Designing a minibinder against a VapC family toxin

The target is a type II toxin-antitoxin system VapC family toxin from Pseudomonadota.

Target sequence: MMLRLNAVDVASVKDRPLLFDTNILLYLFGSANTNSNQSIIQTYSAMFGMCLKMGSRLCVDVLVLSEFINRFLRIQYDNHLTNARLDKKSLAFKQFRSSAEGMQAAHDIEAVVKDRILKQFQVVGKQFDTADIAAISFANTDFNDALLIQICQENSCVLVTHDADFNGANIDIVTANSRLR

Starting binder sequence: MKASDFTTQELYMLYLIAEIILALGANGLGNYPKGKELFEKLAGKKAEELTKEEVEKYLEEIDDEIDKREAAQ

All structures and binding outcomes described here are computed predictions, and none comes from an assay.

1. The first candidate puts glutamine in place of Asp63, which forms a salt bridge from the binder's third helix to the target's Lys53. Would the complex be more or less stable than with the starting design, our initial reference? Far less stable, the prediction says. No reliable binding pose emerges. Glutamine can form hydrogen bonds but carries no charge, so the lost attraction to lysine is a likely cause.

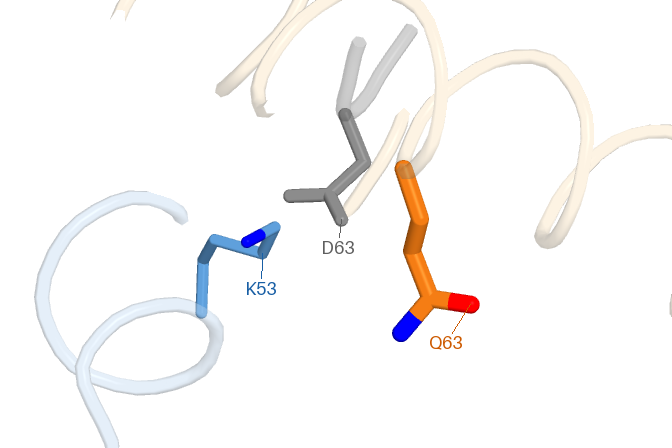
Glutamine in place of Asp63 near Lys53, with the old side chain in gray, the new one in orange and the target in blue. Dashes in these pictures mark polar contacts in a single prediction; the discussion ignores those that don't recur across predictions.

2. Binder loop residue Tyr32 hydrogen-bonds to the backbone of the target's Leu28 and rests against its Ser45. Is leucine in place of Tyr32 a favourable change? Yes, strongly so in the prediction, and this candidate becomes the reference. Leucine only grazes the target's Tyr27, Leu28, Ile41 and Ser45. Elsewhere, binder Met13 gains contact with target Ser45, binder Leu24 meets target Asp115, and binder Asn31 bonds to the backbone of target Leu26. Removing the bulky ring may let the surrounding residues settle closer.

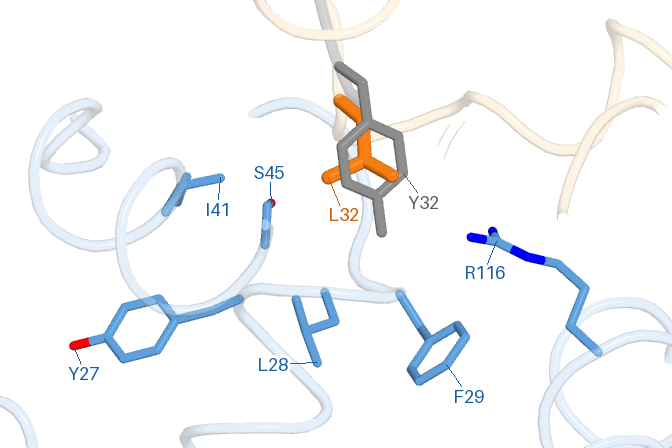
Leucine in place of Tyr32, with the target's Tyr27, Leu28, Ile41 and Ser45.

3. Consider tryptophan in place of Asp63, the binder's salt-bridge partner for target Lys53. Would you call it beneficial, detrimental or neutral? Severely detrimental to predicted binding. The binder has no dependable placement on the target. Tryptophan and glutamine differ greatly in shape but both remove the negative charge, which suggests that charge is what matters here.

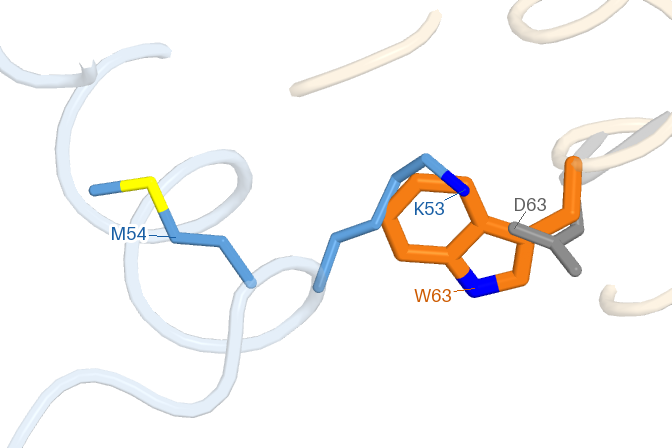
Tryptophan in place of Asp63, laid onto the reference pose beside the target's Lys53 and Met54.

4. Leu16, in the binder's first helix, lies against the target's Ser45 and Phe48. Is methionine in place of Leu16 harmful or helpful? Harmful, according to the prediction. Methionine keeps those contacts and also reaches target Leu52, so the contacts alone do not explain the result. Perhaps leucine's branched shape fits this patch more snugly than a flexible chain does.

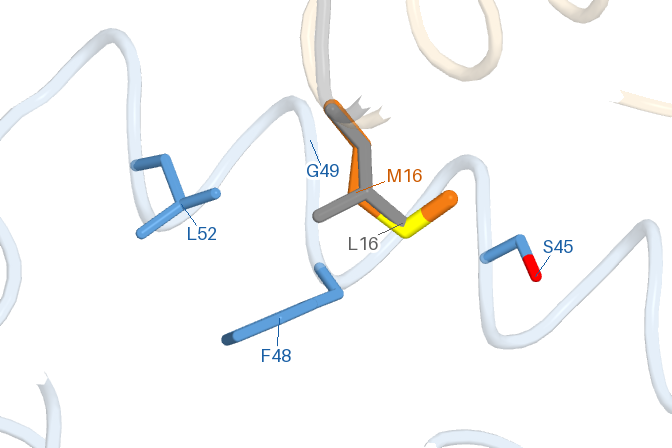
Methionine in place of Leu16, with the target's Ser45, Phe48 and Leu52.

5. Binder loop residue Asn31 hydrogen-bonds to the backbone of the target's Leu26, Tyr27 and Ala32, and touches its Gly30 and Ser31. With glutamine in place of Asn31, would the complex gain or lose stability? It is predicted to lose stability. Glutamine lies against target Gly30, Ser31 and Ala32, but the hydrogen bonds disappear. Its extra methylene probably carries the amide out of register with the target's backbone.

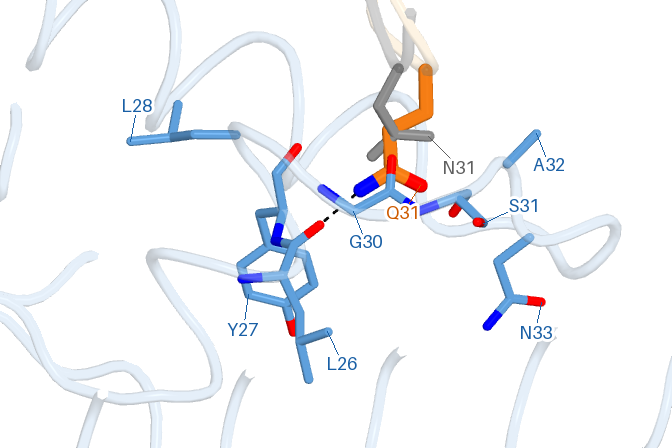
Glutamine in place of Asn31, beside the target's Leu26, Tyr27, Gly30, Ser31 and Ala32.

6. Tyr12, in the binder's first helix, covers the target's Ala46 and Met50. Could you say whether alanine in place of Tyr12 favours binding? No, it is predicted to be very unfavourable. The candidate yields no trustworthy pose. A lone methyl group is probably too small to cover this hydrophobic stretch of the target's helix.

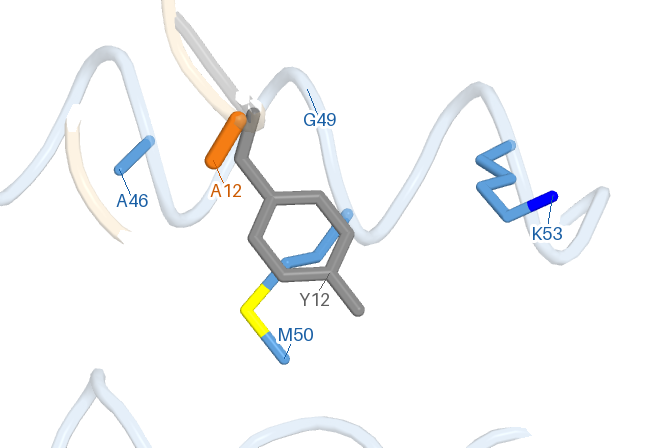
Alanine in place of Tyr12, laid onto the reference pose near the target's Ala46 and Met50.

7. The binder's Leu32 brushes the target's Tyr27, Leu28, Ile41 and Ser45. Which label suits methionine in place of Leu32: beneficial, detrimental or neutral? Detrimental, by a wide predicted margin. Methionine settles against target Leu28, a contact that hardly explains so large a drop. Since tyrosine also fares much worse than leucine, the site may prefer a compact, branched side chain to a longer one.

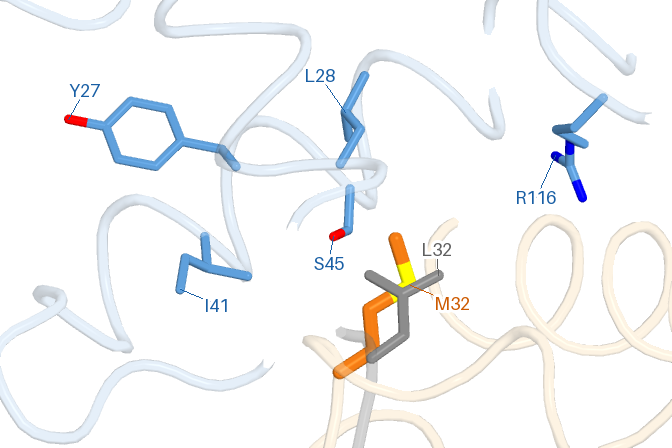
Methionine in place of Leu32, with the target's Tyr27, Leu28, Ile41 and Ser45.

8. The next candidate has isoleucine in place of Tyr12, whose ring sits on the target's Ala46 and Met50. Does it hurt or help? It hurts predicted binding badly. As with alanine, no convincing pose is found, so hydrophobicity alone seems insufficient. Isoleucine branches right beside the backbone, which may suit the helix poorly or put its bulk in the wrong place.

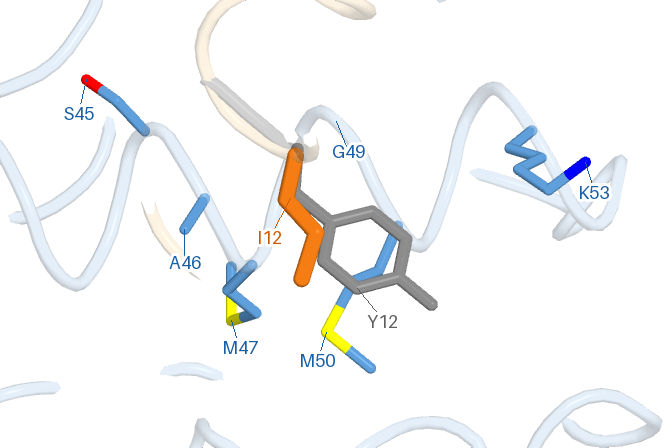
Isoleucine in place of Tyr12, laid onto the reference pose near the target's Ala46, Gly49 and Met50.

9. Gln9, in the binder's first helix, only skims the target's Gln42, Thr43 and Ala46. If tryptophan went in place of Gln9, would the complex be more or less stable? Less stable, as modelled. The ring contacts target Val8, Ala46 and Met50, and binder Pro33 now meets target Gln38. These gains do not account for the decline, and they show that touching more of the target need not improve a design.

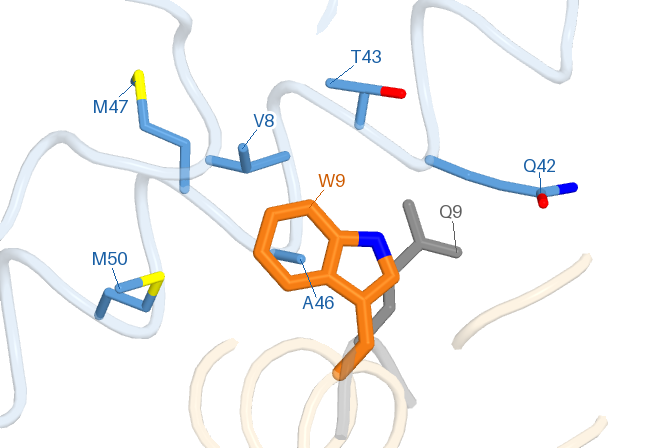
Tryptophan in place of Gln9, with the target's Val8, Gln42, Ala46 and Met50.

10. Binder loop residue Gly30 has no lasting contact with the target. Is glutamine in place of Gly30 a favourable substitution? No, the prediction is unfavourable. Glutamine finds no steady partner either, while binder Leu24 loses target Asp115, binder Asn31 loses its bond to the backbone of target Leu26, and binder Lys34 loses target Gln42. Glycine permits backbone angles that other residues resist, so the substitution probably reshapes the loop.

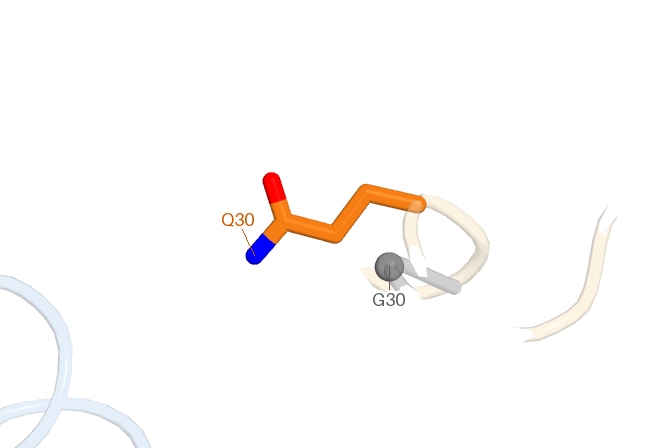
Glutamine in place of Gly30, with no target residue close enough to be drawn.

11. Ile20, in the binder's first helix, makes only glancing contact with the target's Arg116. Is glutamine in place of Ile20 beneficial, detrimental or neutral? Beneficial for predicted binding, and the candidate becomes the reference. The new amide hydrogen-bonds to target Gln120. This edge of the site is polar, and it appears better served by a hydrogen-bonding group than by a hydrocarbon with little to touch.

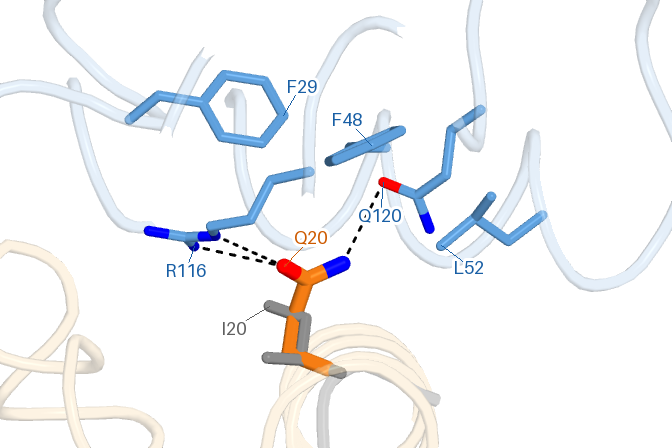
Glutamine in place of Ile20, with the target's Phe48, Leu52, Arg116 and Gln120.

12. Binder loop residue Leu24 leans on the target's Asp115 and Arg116. Is alanine in place of Leu24 harmful or helpful? Helpful, the modelling suggests, and this is the new reference. Alanine keeps both contacts, and the backbone at binder Gln20, Gly25 and Asn27 now hydrogen-bonds to target Arg116, although binder Asn31 loses touch with target Ser31. The smaller side chain probably gives the arginine room to reach the binder's backbone.

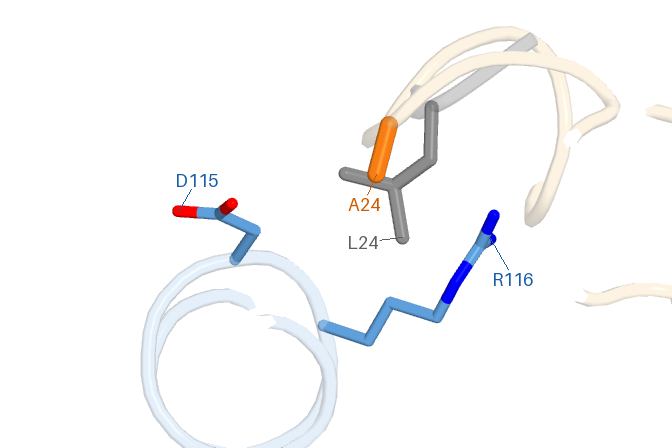
Alanine in place of Leu24, beside the target's Asp115 and Arg116.

13. Asp67, in the binder's third helix, also forms a salt bridge with the target's Lys53. What would glutamate in place of Asp67 do to the stability of the complex? It is predicted to be about equally stable, so the reference stays. The salt bridge survives, and binder Asn31 regains contact with target Ser31. The flexible lysine can presumably meet an acid of either length.

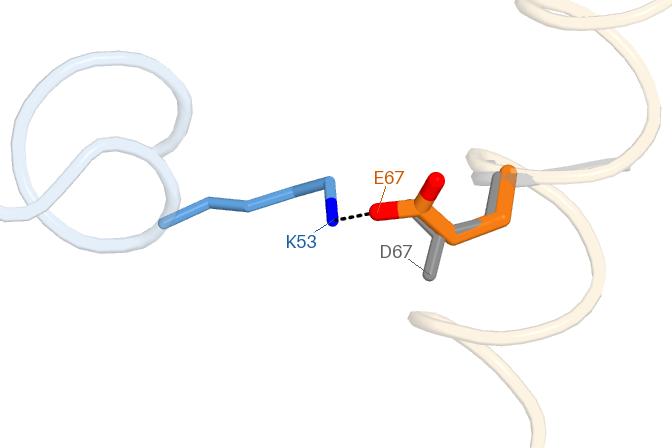
Glutamate in place of Asp67, beside the target's Lys53.

14. Now take leucine in place of Tyr12, the binder's cover for target Ala46 and Met50. Does this change favour binding? It is neutral in the prediction, and tyrosine is retained. Leucine holds both contacts, so a ring seems unnecessary. It has the same atoms as isoleucine but branches farther out, which may explain their different fates, though isoleucine was tried on an earlier reference.

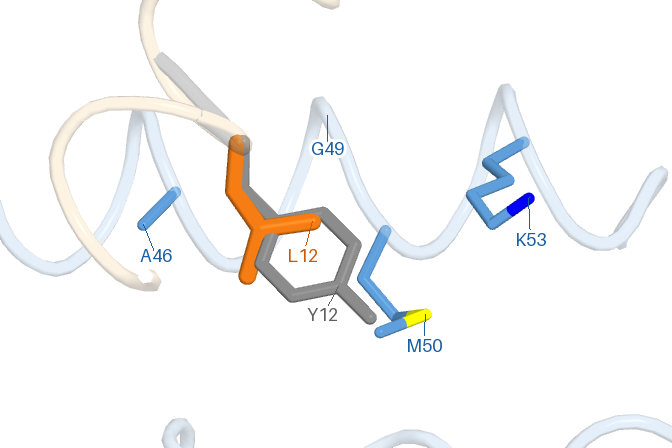
Leucine in place of Tyr12, with the target's Ala46, Gly49, Met50 and Lys53.

15. Phenylalanine in place of Tyr12 removes just the hydroxyl from the ring lying on the target's Ala46 and Met50. Beneficial, detrimental or neutral? Neutral for computed binding, leaving the reference unchanged. Both contacts persist. The position appears to need hydrophobic bulk that extends away from the helix, with the hydroxyl adding little.

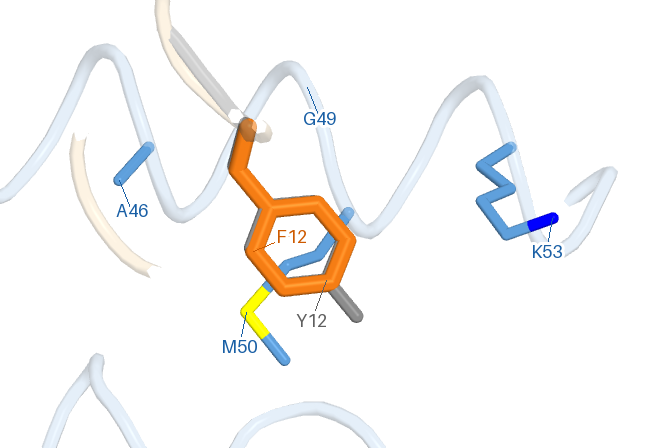
Phenylalanine in place of Tyr12, near the target's Ala46 and Met50.

16. Ile66, in the binder's third helix, rests against the target's Lys53. Would valine in place of Ile66 do harm or good? Neither, going by the prediction, and isoleucine stays. Valine still touches the lysine, so the carbon it lacks probably contributes little.

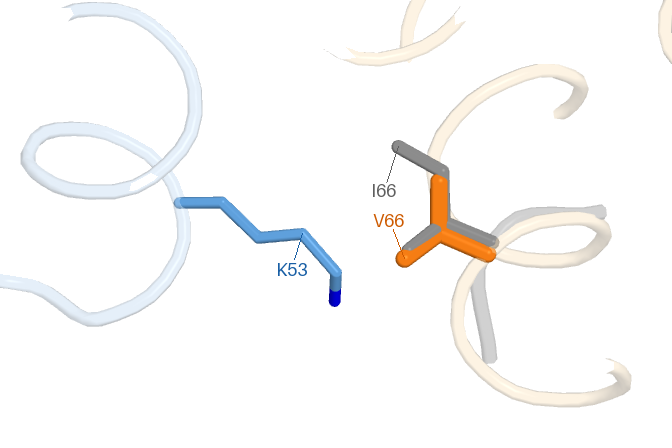
Valine in place of Ile66, beside the target's Lys53.

17. Binder loop residue Leu29 just grazes the target's Arg116. Would lysine in place of Leu29 make the complex more or less stable? Less stable, by prediction. The backbone at this position gains a hydrogen bond to Arg116, but binder Asn27 loses its own, and binder Leu32 parts from target Leu28. A positive charge near the arginine may push the loop into a poorer arrangement.

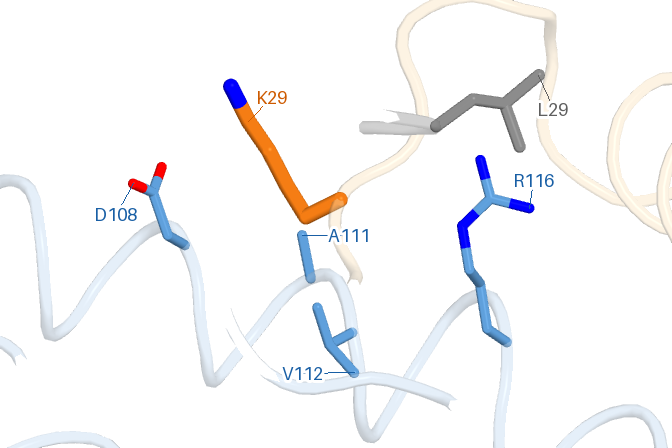
Lysine in place of Leu29, with the old binder laid onto the new pose near the target's Asp108, Val112 and Arg116.

18. The binder's Ala24 nestles against the target's Asp115 and Arg116. Is valine in place of Ala24 favourable? No, it is predicted to be unfavourable. Valine keeps contact with Arg116 but not Asp115. The backbone bonds from binder Gln20, Gly25 and Asn27 to the arginine vanish, with only binder Gly28 stepping in. Like leucine, valine seems too bulky to allow the close approach that alanine permits.

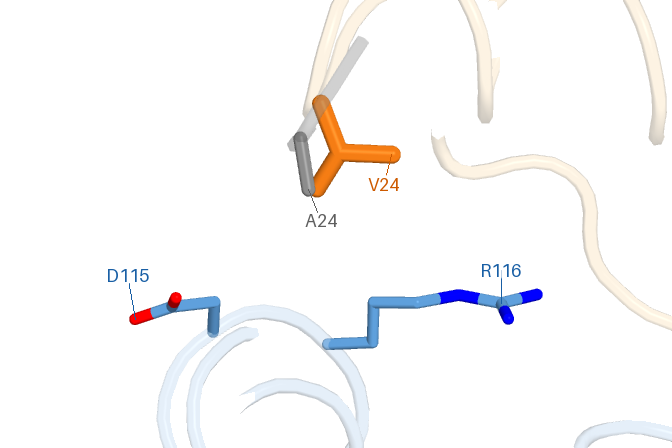
Valine in place of Ala24, beside the target's Asp115 and Arg116.

The best design overall is candidate 12, which carries leucine in place of Tyr32, glutamine in place of Ile20 and alanine in place of Leu24. It is predicted to bind far better than the starting design, and its interface is modelled with confidence.

Final binder sequence: MKASDFTTQELYMLYLIAEQILAAGANGLGNLPKGKELFEKLAGKKAEELTKEEVEKYLEEIDDEIDKREAAQ

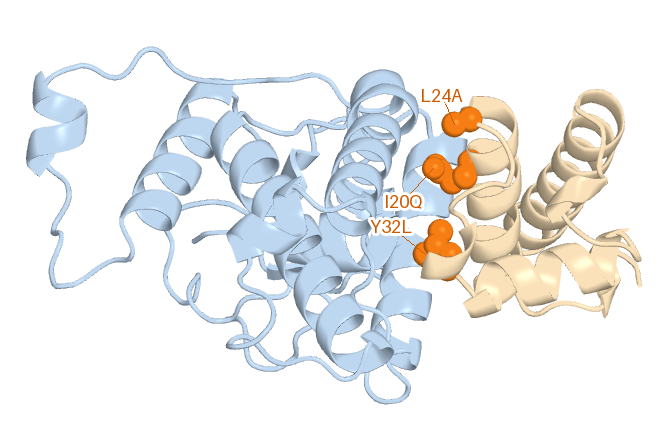
The final complex, with the target in pale blue, the binder in pale orange and the side chains that differ from the start as orange spheres.

The predictions favour a binder whose first helix lays hydrophobic side chains along the target from Gln42 to Lys53. Binder position 12 covers target Ala46 and Met50 with tyrosine, phenylalanine or leucine, whereas alanine and isoleucine fare badly. Position 16 prefers leucine to methionine against target Ser45 and Phe48. Binder Met13, Tyr15 and Glu19 complete this face, though none was varied.

At the target's Lys53, the predictions favour negative charge: aspartate at binder position 63 and either acid at 67, with isoleucine or valine alongside at 66. Near the target's Arg116 and Gln120, they favour glutamine at binder position 20 and a small alanine at 24, apparently leaving the backbone free to bond to the arginine. Farther along the binder's loop, they favour glycine at 30, asparagine at 31 for the target's backbone, and leucine at 32 against target Leu28.

The changes they disfavour include removing the charge at binder position 63, adding bulk at 9 or 24, placing lysine at 29, and lengthening the side chains at 30, 31 or 32.